Side-chain chemistry of a minibinder against a ketopantoate reductase C-terminal domain

The site examined here, on a bacterial protein containing a ketopantoate reductase C-terminal domain, posed a problem of mixed chemistry. Apolar side chains on its helices lay beside charged residues and an irregular loop, so a binder had to cover greasy surface without stranding polar groups. All structures and binding changes described below were predicted by computation, and none was observed experimentally.

Target sequence: MKILKNPFWEKFLLISAFSGVGAVTRVPIGIIRSFPETRKLLNDAMKEVMQVANARGVNLDQISLKKTWDFFDNLPPQGTASMQRDIMDGKPSELESQTGTIVRYGKESNVPTPINTFIYNSLLPVEKIARGLLNIAG

Starting binder, 72 residues: DDDDDDDDEELDELLERAMEKVIERMKENGGNFDFEDLLDFVEEGEDLDTEEWWKVLYELIKVIKLLQERAQ

Co-folded model of the target and the binder:
């Protein structure tokens, strides 16, 4: 009998951290991973997601982090995330379901998420503008 | 009983289907690669455990890199 295991948190780790960092940096993975400043930013964003997952009973550890970095380091350098592209185009994005989820789960689990909270707060105004919920003129 | 052989055949079939979809999407996008396309194709194998999921992802990246090198 095959035991079915859903890699939801591995997928979420990949998607949410890259999408958030990509959206605020506005550059593809090749640049993010090669500049020490943005590589650290992405790494710290991922560690917050892992801490949130662990507080919720999902075991993401240094092996998970290493596999995720191996993936990002081998991804074609022009790679971008869907949320990143939507935000750059001024379109409604998955900000609430991706970065927003990390922030909410962090609050519920008493896990600090300063990197993801900064990203979320920084992107929230343009998200509201894109959705017609906030006007530039006030 | 050959449960391991059955699992390998299912994974090989998923990988072949995923590779075909990657090739099709790259033709549609003029050879461009989209990060979420990889995840979408692996998500069609919803029964994958974590190790199988990573295995498929890594094999797809290898194929994409080879195709991009040949196209240049």
């Amino acid at each position: 009998m095959k035991i079915l295991k859903n890699p939801f948190w591995e997928k979420f780790l990949l998607i949410s951290a890259f999408s958030g960092v990509g959206a605020v940096t506005r550059v593809p993975i090749g640049i993010i991973r090669s500049f020490p400043e943005t590589r650290k930013l992405l790494n710290d964003a991922m560690k917050e997601v892992m801490q949130v997952a662990n507080a919720r009973g999902v075991n993401l550890d240094q092996i998970s982090l290493k596999k995720t970095w191996d993936f990002f380091d081998n991804l074609p350098p022009q790679g971008t995330a869907s949320m990143q592209r939507d935000i750059m185009d001024g379109k409604p994005s998955e900000l609430e379901s991706q970065t927003g989820t990390i922030v909410r789960y962090g609050k519920e689990s008493n896990v600090p998420t300063p990197i993801n909270t900064f990203i979320y707060n920084s992107l929230l105004p343009v998200e509201k503008i894109a959705r017609g919920l906030l006007n530039i003129a006030g | 009983d050959d449960d391991d052989d059955d699992d390998d055949e299912e994974l090989d079939e998923l990988l072949e289907r995923a590779m075909e979809k990657v090739i099709e999407r790259m033709k549609e996008n003029g050879g461009n690669f989209d990060f979420e396309d990889l995840l979408d194709f692996v998500e069609e194998g919803e029964d994958l455990d974590t190790e199988e999921w990573w295995k498929v992802l890594y094999e797809l990246i290898k194929v994409i890199k080879l195709l991009q090198e040949r196209a240049q």

Each trial edited the baseline, meaning the best design up to that point.

1. In short, F33Y with Y58F was predicted to improve binding, and the pair became the baseline. Binder loop residue Phe33 had touched only target Leu75. Tyr33 also reached Pro76, Gln78 and Gly79 and hydrogen-bonded to the Pro76 and Gly79 backbone, plausibly through its added hydroxyl. In binder helix 3, Phe58 gave up a hydrogen bond to target Lys67 but kept Phe71 and added Asp70.

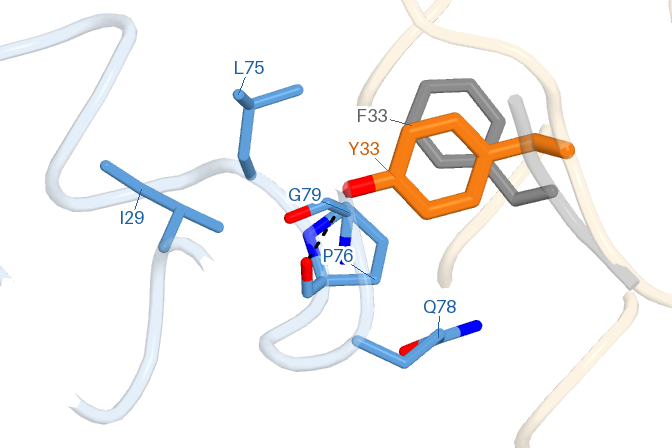
F33Y beside target Leu75, Pro76 and Gly79, with the old side chain gray, the new one orange and target residues blue. Dashes in these pictures mark polar contacts in a single prediction; only those that persist from model to model count as bonds in the text.

2. The E36D, L57F variant showed poorer predicted binding. In binder helix 2, the shorter Asp36 kept its hydrogen bond to the target Ser82 backbone but left Ala81. Phe57 met target Phe71, as leucine had, while binder Trp53 and Trp54 lost target Glu10 and Leu14, respectively. The larger ring may have disturbed its neighbours.

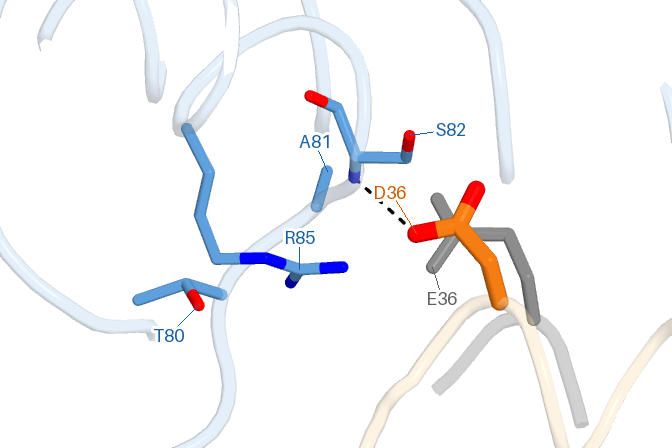
E36D near target Ala81 and Ser82.

3. E36D with L57A was predicted to enhance affinity over the baseline and was carried forward. Asp36 behaved as before, and Ala57 still touched target Phe71, which now met binder Leu39 instead of Phe35. Since trials 2 and 3 differed only at position 57, a small side chain appeared to fit there better than an aromatic one.

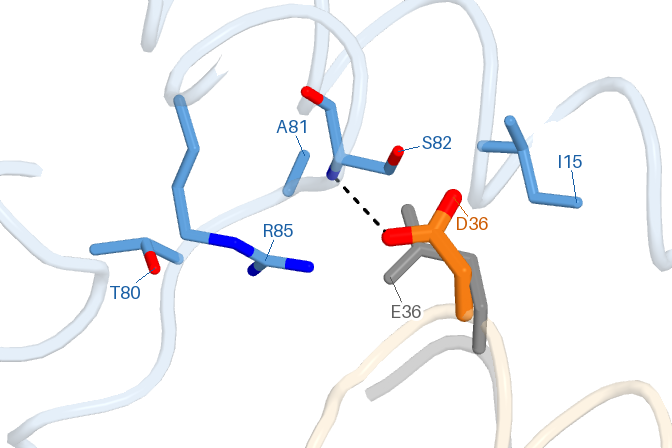
E36D with target Ile15, Ala81 and Ser82.

4. Taken together, F35H and L48W appeared to disfavor binding strongly in the model. No reliable bound arrangement emerged. Binder Phe35 had rested among target Leu14, Ile15, Phe18, Phe72, Leu75 and Ala81, surroundings probably ill suited to a polar histidine. Binder Leu48 had only grazed the target, although a bulky tryptophan there could also have contributed.

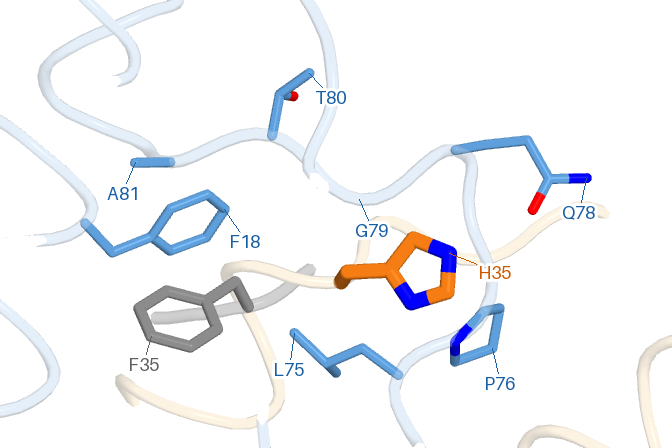
F35H among target Phe18, Leu75 and Ala81.

5. For Y33F with D36E, the verdict was a large predicted loss of binding. Without the hydroxyl, binder residue 33 lost both backbone hydrogen bonds and all steady contact with the target loop. Glu36 gained contacts, including target Ile15 and Ala81, but binder Phe35 lost those same partners. The hydroxyl may have been holding the binder loop in place.

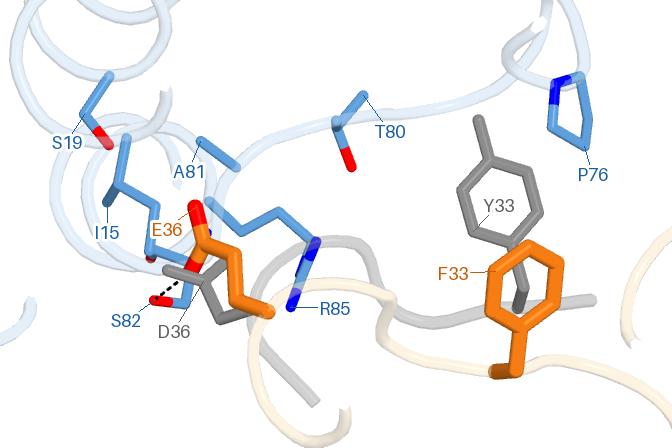
D36E and Y33F with target Ile15, Pro76 and Ser82.

6. The F58I, I61S variant showed much weaker binding in the model. Both helix 3 residues retained target Phe71, but Ile58 lost Asp70 and Ser61 lost Asn74 and Leu75. Binder Lys65 also lost its hydrogen bond to the target Asn74 backbone. The smaller side chains probably left this surface poorly covered.

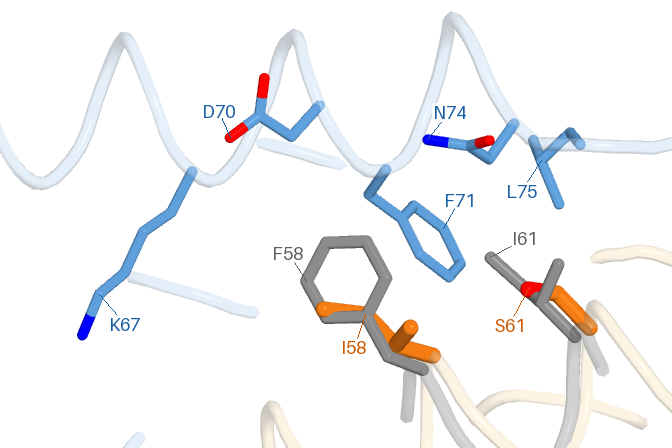
I61S and F58I facing target Asp70, Phe71 and Asn74.

7. T50I with W53A was predicted to reduce affinity sharply relative to the baseline. Binder Trp53 had lain across target Pro7, Lys11 and Leu14, and Thr50 against Glu10, whereas neither replacement held a lasting contact. Removal of the broad indole was the likelier cause, though it was not tested alone.

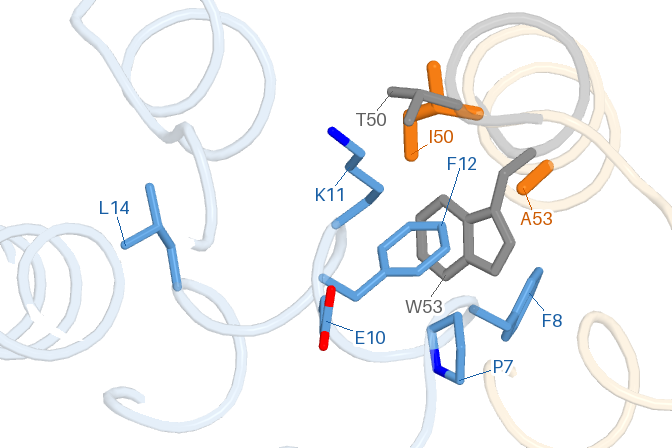
W53A and T50I near target Pro7, Glu10 and Lys11.

8. As a pair, F35V and T50V appeared neutral for predicted binding, and the baseline stood. Binder Val35 kept only target Phe18 of its former partners, but met Gly79 and formed a backbone-to-backbone hydrogen bond with Thr80. Binder Val50 added target Pro7 to Glu10. The new contacts may have offset the lost aromatic packing.

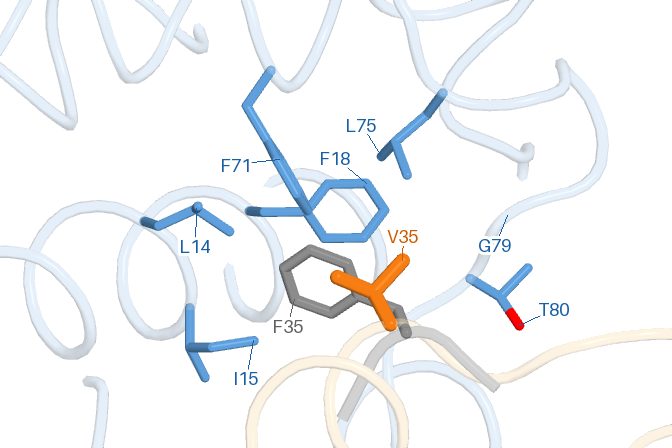
F35V among target Phe18, Gly79 and Thr80.

9. In brief, L48M with E52T was expected to leave binding about the same, and neither was kept. Binder loop residue 48 merely brushed target Pro7 before and after, and residue 52 stayed clear of the target, consistent with both lying outside the main interface.

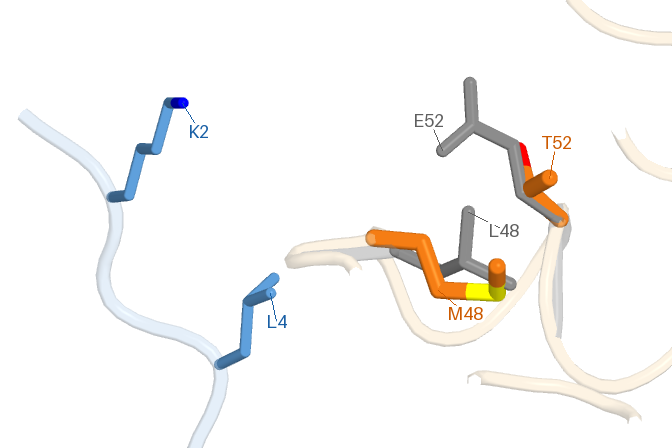
L48M and E52T with target Lys2 and Leu4.

10. The L38S, D47E variant showed far poorer predicted binding. Leu38, in binder helix 2, had leaned on target Phe71, and serine lost that contact. Binder Glu47 gained only a faint touch on target Leu4 and Lys5. Lost apolar packing at position 38 was a plausible explanation.

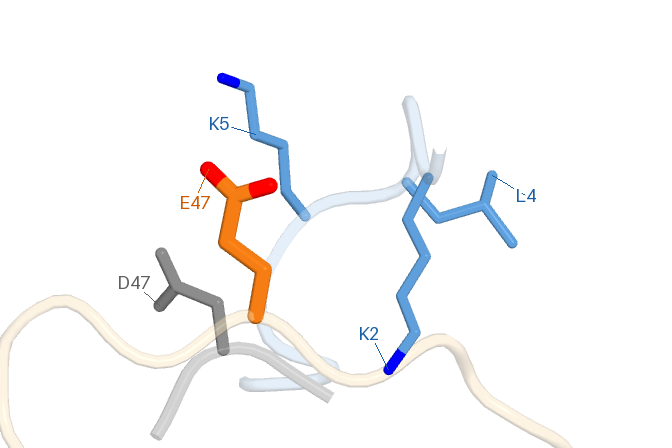
D47E near target Leu4 and Lys5.

11. Y33S with D47W was predicted to lower affinity greatly, and the complex could not be modelled with confidence. Serine has a hydroxyl but presumably lacked the reach and ring surface with which binder Tyr33 had engaged the target loop. Binder Asp47 had made no stable contact, leaving the tryptophan's role uncertain.

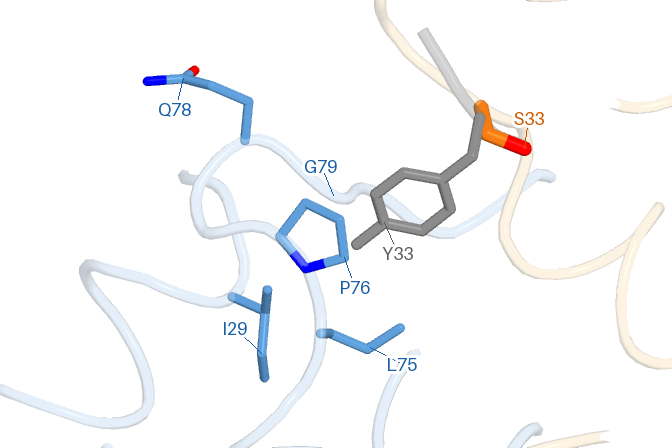
Y33S beside target Leu75, Pro76 and Gly79.

12. In combination, D34Q and F58Y appeared strongly unfavorable to modelled binding. Binder residue 34 exchanged its salt bridge with target Arg85 for a hydrogen bond and packing, while Tyr58 added hydrogen bonds to the target backbone at Lys67 and Phe71. Binder Phe35 lost target Ala81, and Thr50 lost Glu10. These shifts did not clearly explain so large a decline.

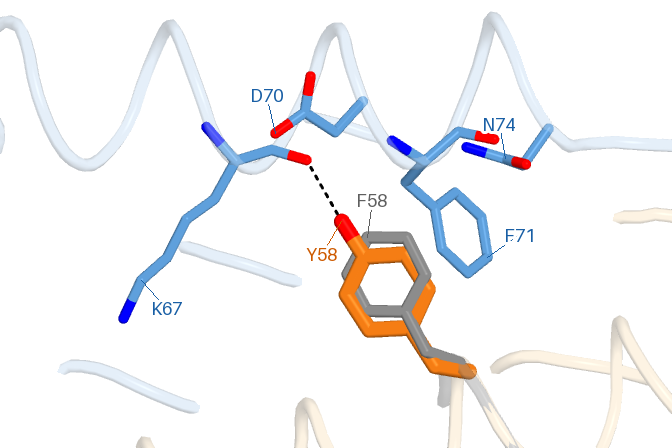
F58Y facing target Lys67, Asp70 and Phe71.

13. The prediction for N32D with D49T was essentially no change in binding, so the baseline remained. Binder residue 32 skimmed target Gln78 in either form, and Thr49 scarcely reached target Pro7. Moving a negative charge between these peripheral loop positions seemed to matter little.

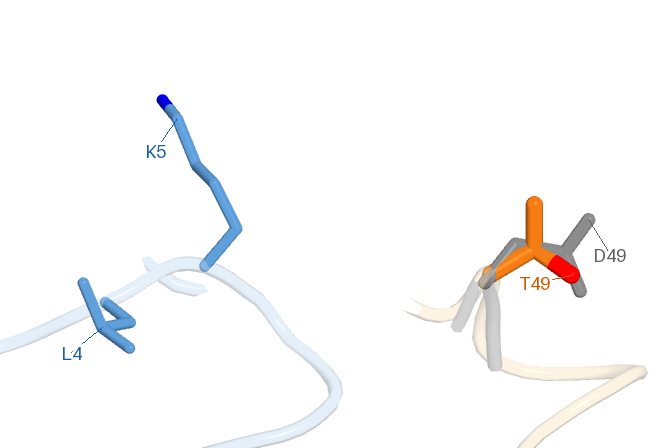
D49T near target Leu4 and Lys5.

14. The Y33R, Q68Y variant showed a steep fall in computed binding. Binder Arg33 only glanced off target Gln78, losing the tyrosine's packing and hydrogen bonds. In binder helix 3, Tyr68 lay against target Pro76 and Gln78 but forfeited a hydrogen bond to the latter. A flexible, charged chain was apparently a poor substitute for the phenol.

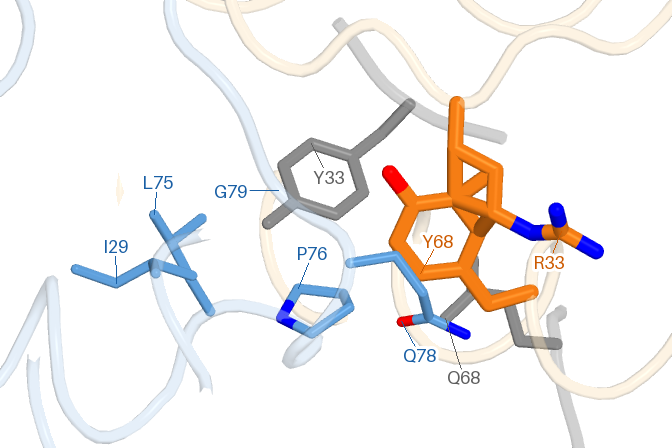
Y33R and Q68Y around target Pro76, Gln78 and Gly79.

15. D36A with I64A was expected to bind far more weakly than the baseline. Binder Ala36 touched target Ala81 but lost the hydrogen bond to Ser82, and binder Ala64 hardly reached target Pro76. Binder Tyr33 also lost its bond to target Gly79, suggesting that the truncations loosened the hold on the whole loop.

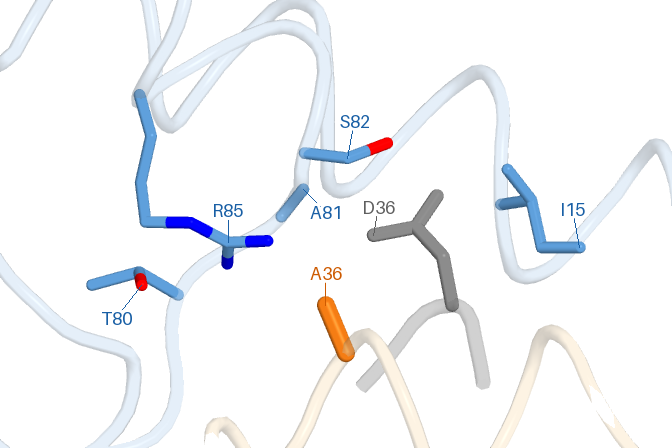
D36A near target Ala81, Ser82 and Arg85.

16. Jointly, Y33L and K65Q appeared to carry a heavy cost in predicted binding. Binder Leu33 made no persistent contact, while Gln65 kept the hydrogen bond to the target Asn74 backbone but lost the one to its side chain. Binder Asp36 gained a salt bridge with target Arg85, and Asp40 lost one with Lys11. Hydrophobicity alone seemed insufficient at position 33.

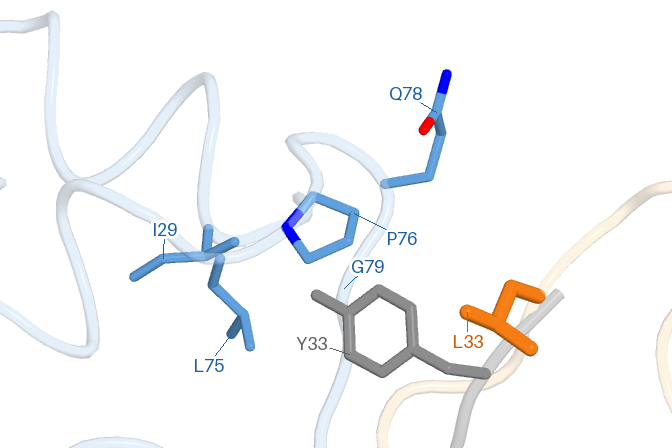
Y33L beside target Leu75, Pro76 and Gly79.

17. Put briefly, D34I with F35V was predicted to strengthen binding, and this design became the baseline. Binder Ile34 replaced the salt bridge to target Arg85 with packing on Ser82 and Arg85. Binder Val35 met target Phe18, Leu75 and Gly79 and again paired with the Thr80 backbone, while binder Asp36 gained target Ile15. Since F35V had been part of a neutral pair in trial 8, the gain may have come from Ile34 or from the combination.

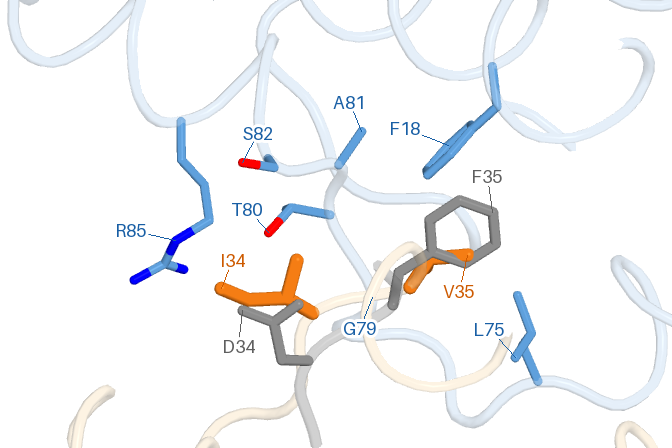
F35V and D34I with target Phe18, Thr80, Ser82 and Arg85.

18. The Y33S, V35E variant showed much poorer predicted binding, with no trustworthy placement on the target. It removed the binder's Tyr33 ring and put a carboxylate where Val35 had faced target Phe18 and Leu75. Either change could have been responsible, since burying an unpaired charge is also costly.

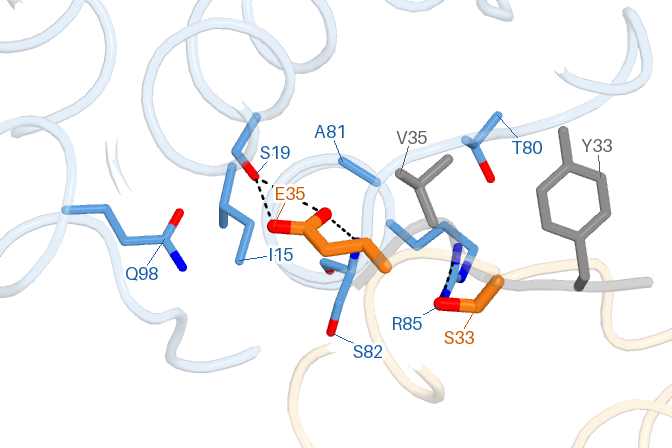
V35E and Y33S with target Ile15, Thr80 and Ser82.

19. L15I with T50V was predicted to preserve the baseline's affinity and was not adopted. Residue 15, in binder helix 1, stayed away from the target. Binder Val50 packed against target Pro7 and Glu10, where threonine had only brushed Glu10, but this extra contact at the rim brought no evident benefit.

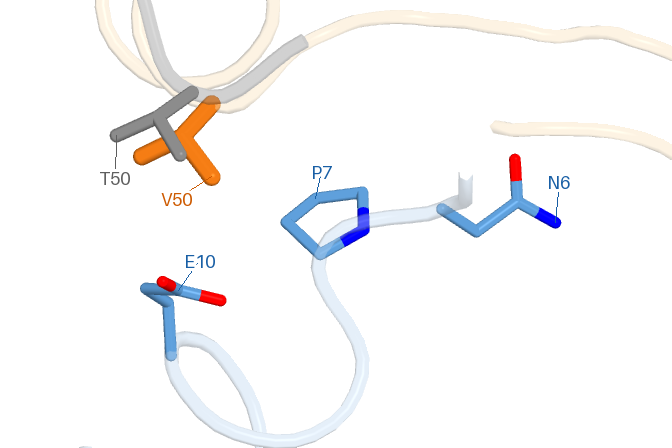
T50V near target Pro7 and Glu10.

The best design overall came from trial 17 and carried F33Y, D34I, F35V, E36D, L57A and Y58F. Its interface was modelled with confidence, and it was predicted to bind far better than the starting design.

Final sequence: DDDDDDDDEELDELLERAMEKVIERMKENGGNYIVDDLLDFVEEGEDLDTEEWWKVAFELIKVIKLLQERAQ

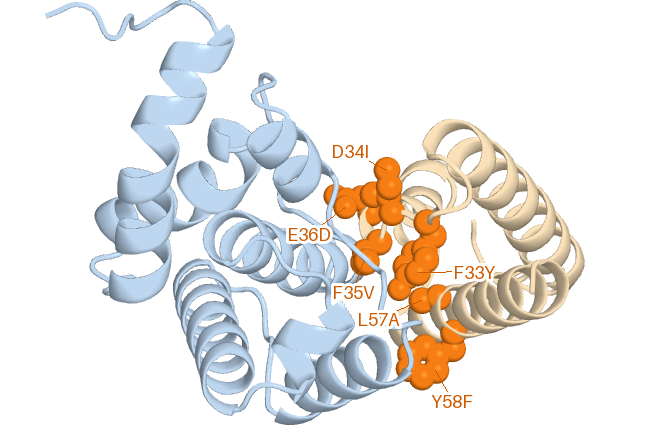
The final complex, with the target pale blue, the binder pale orange and side chains differing from the start shown as orange spheres.

The predictions favored a binder that gripped both the target loop and the surface around target Phe71. On the loop side, they favored tyrosine at binder position 33, combining ring packing with hydrogen bonds to the target Pro76 and Gly79 backbone. Every replacement fared far worse, although each came with a second edit. Next to it they favored isoleucine at 34 against target Arg85, an apolar residue at 35 against Phe18, and aspartate at 36 bonded to Ser82.

Around target Phe71, the preferred binder residues were Leu38, Leu39, Trp54, Phe58 and Ile61, with a small Ala57 among them. Binder Trp53 covered target Pro7 and Lys11, Ile64 met Pro76, and Lys65 bonded to Asn74. Peripheral binder positions 32, 48, 49, 50 and 52 tolerated modest changes. The predictions argued against polar or charged side chains at 35, an aromatic ring at 57, and truncation at 36, 38, 53, 61 or 64, though most of this evidence came from paired edits.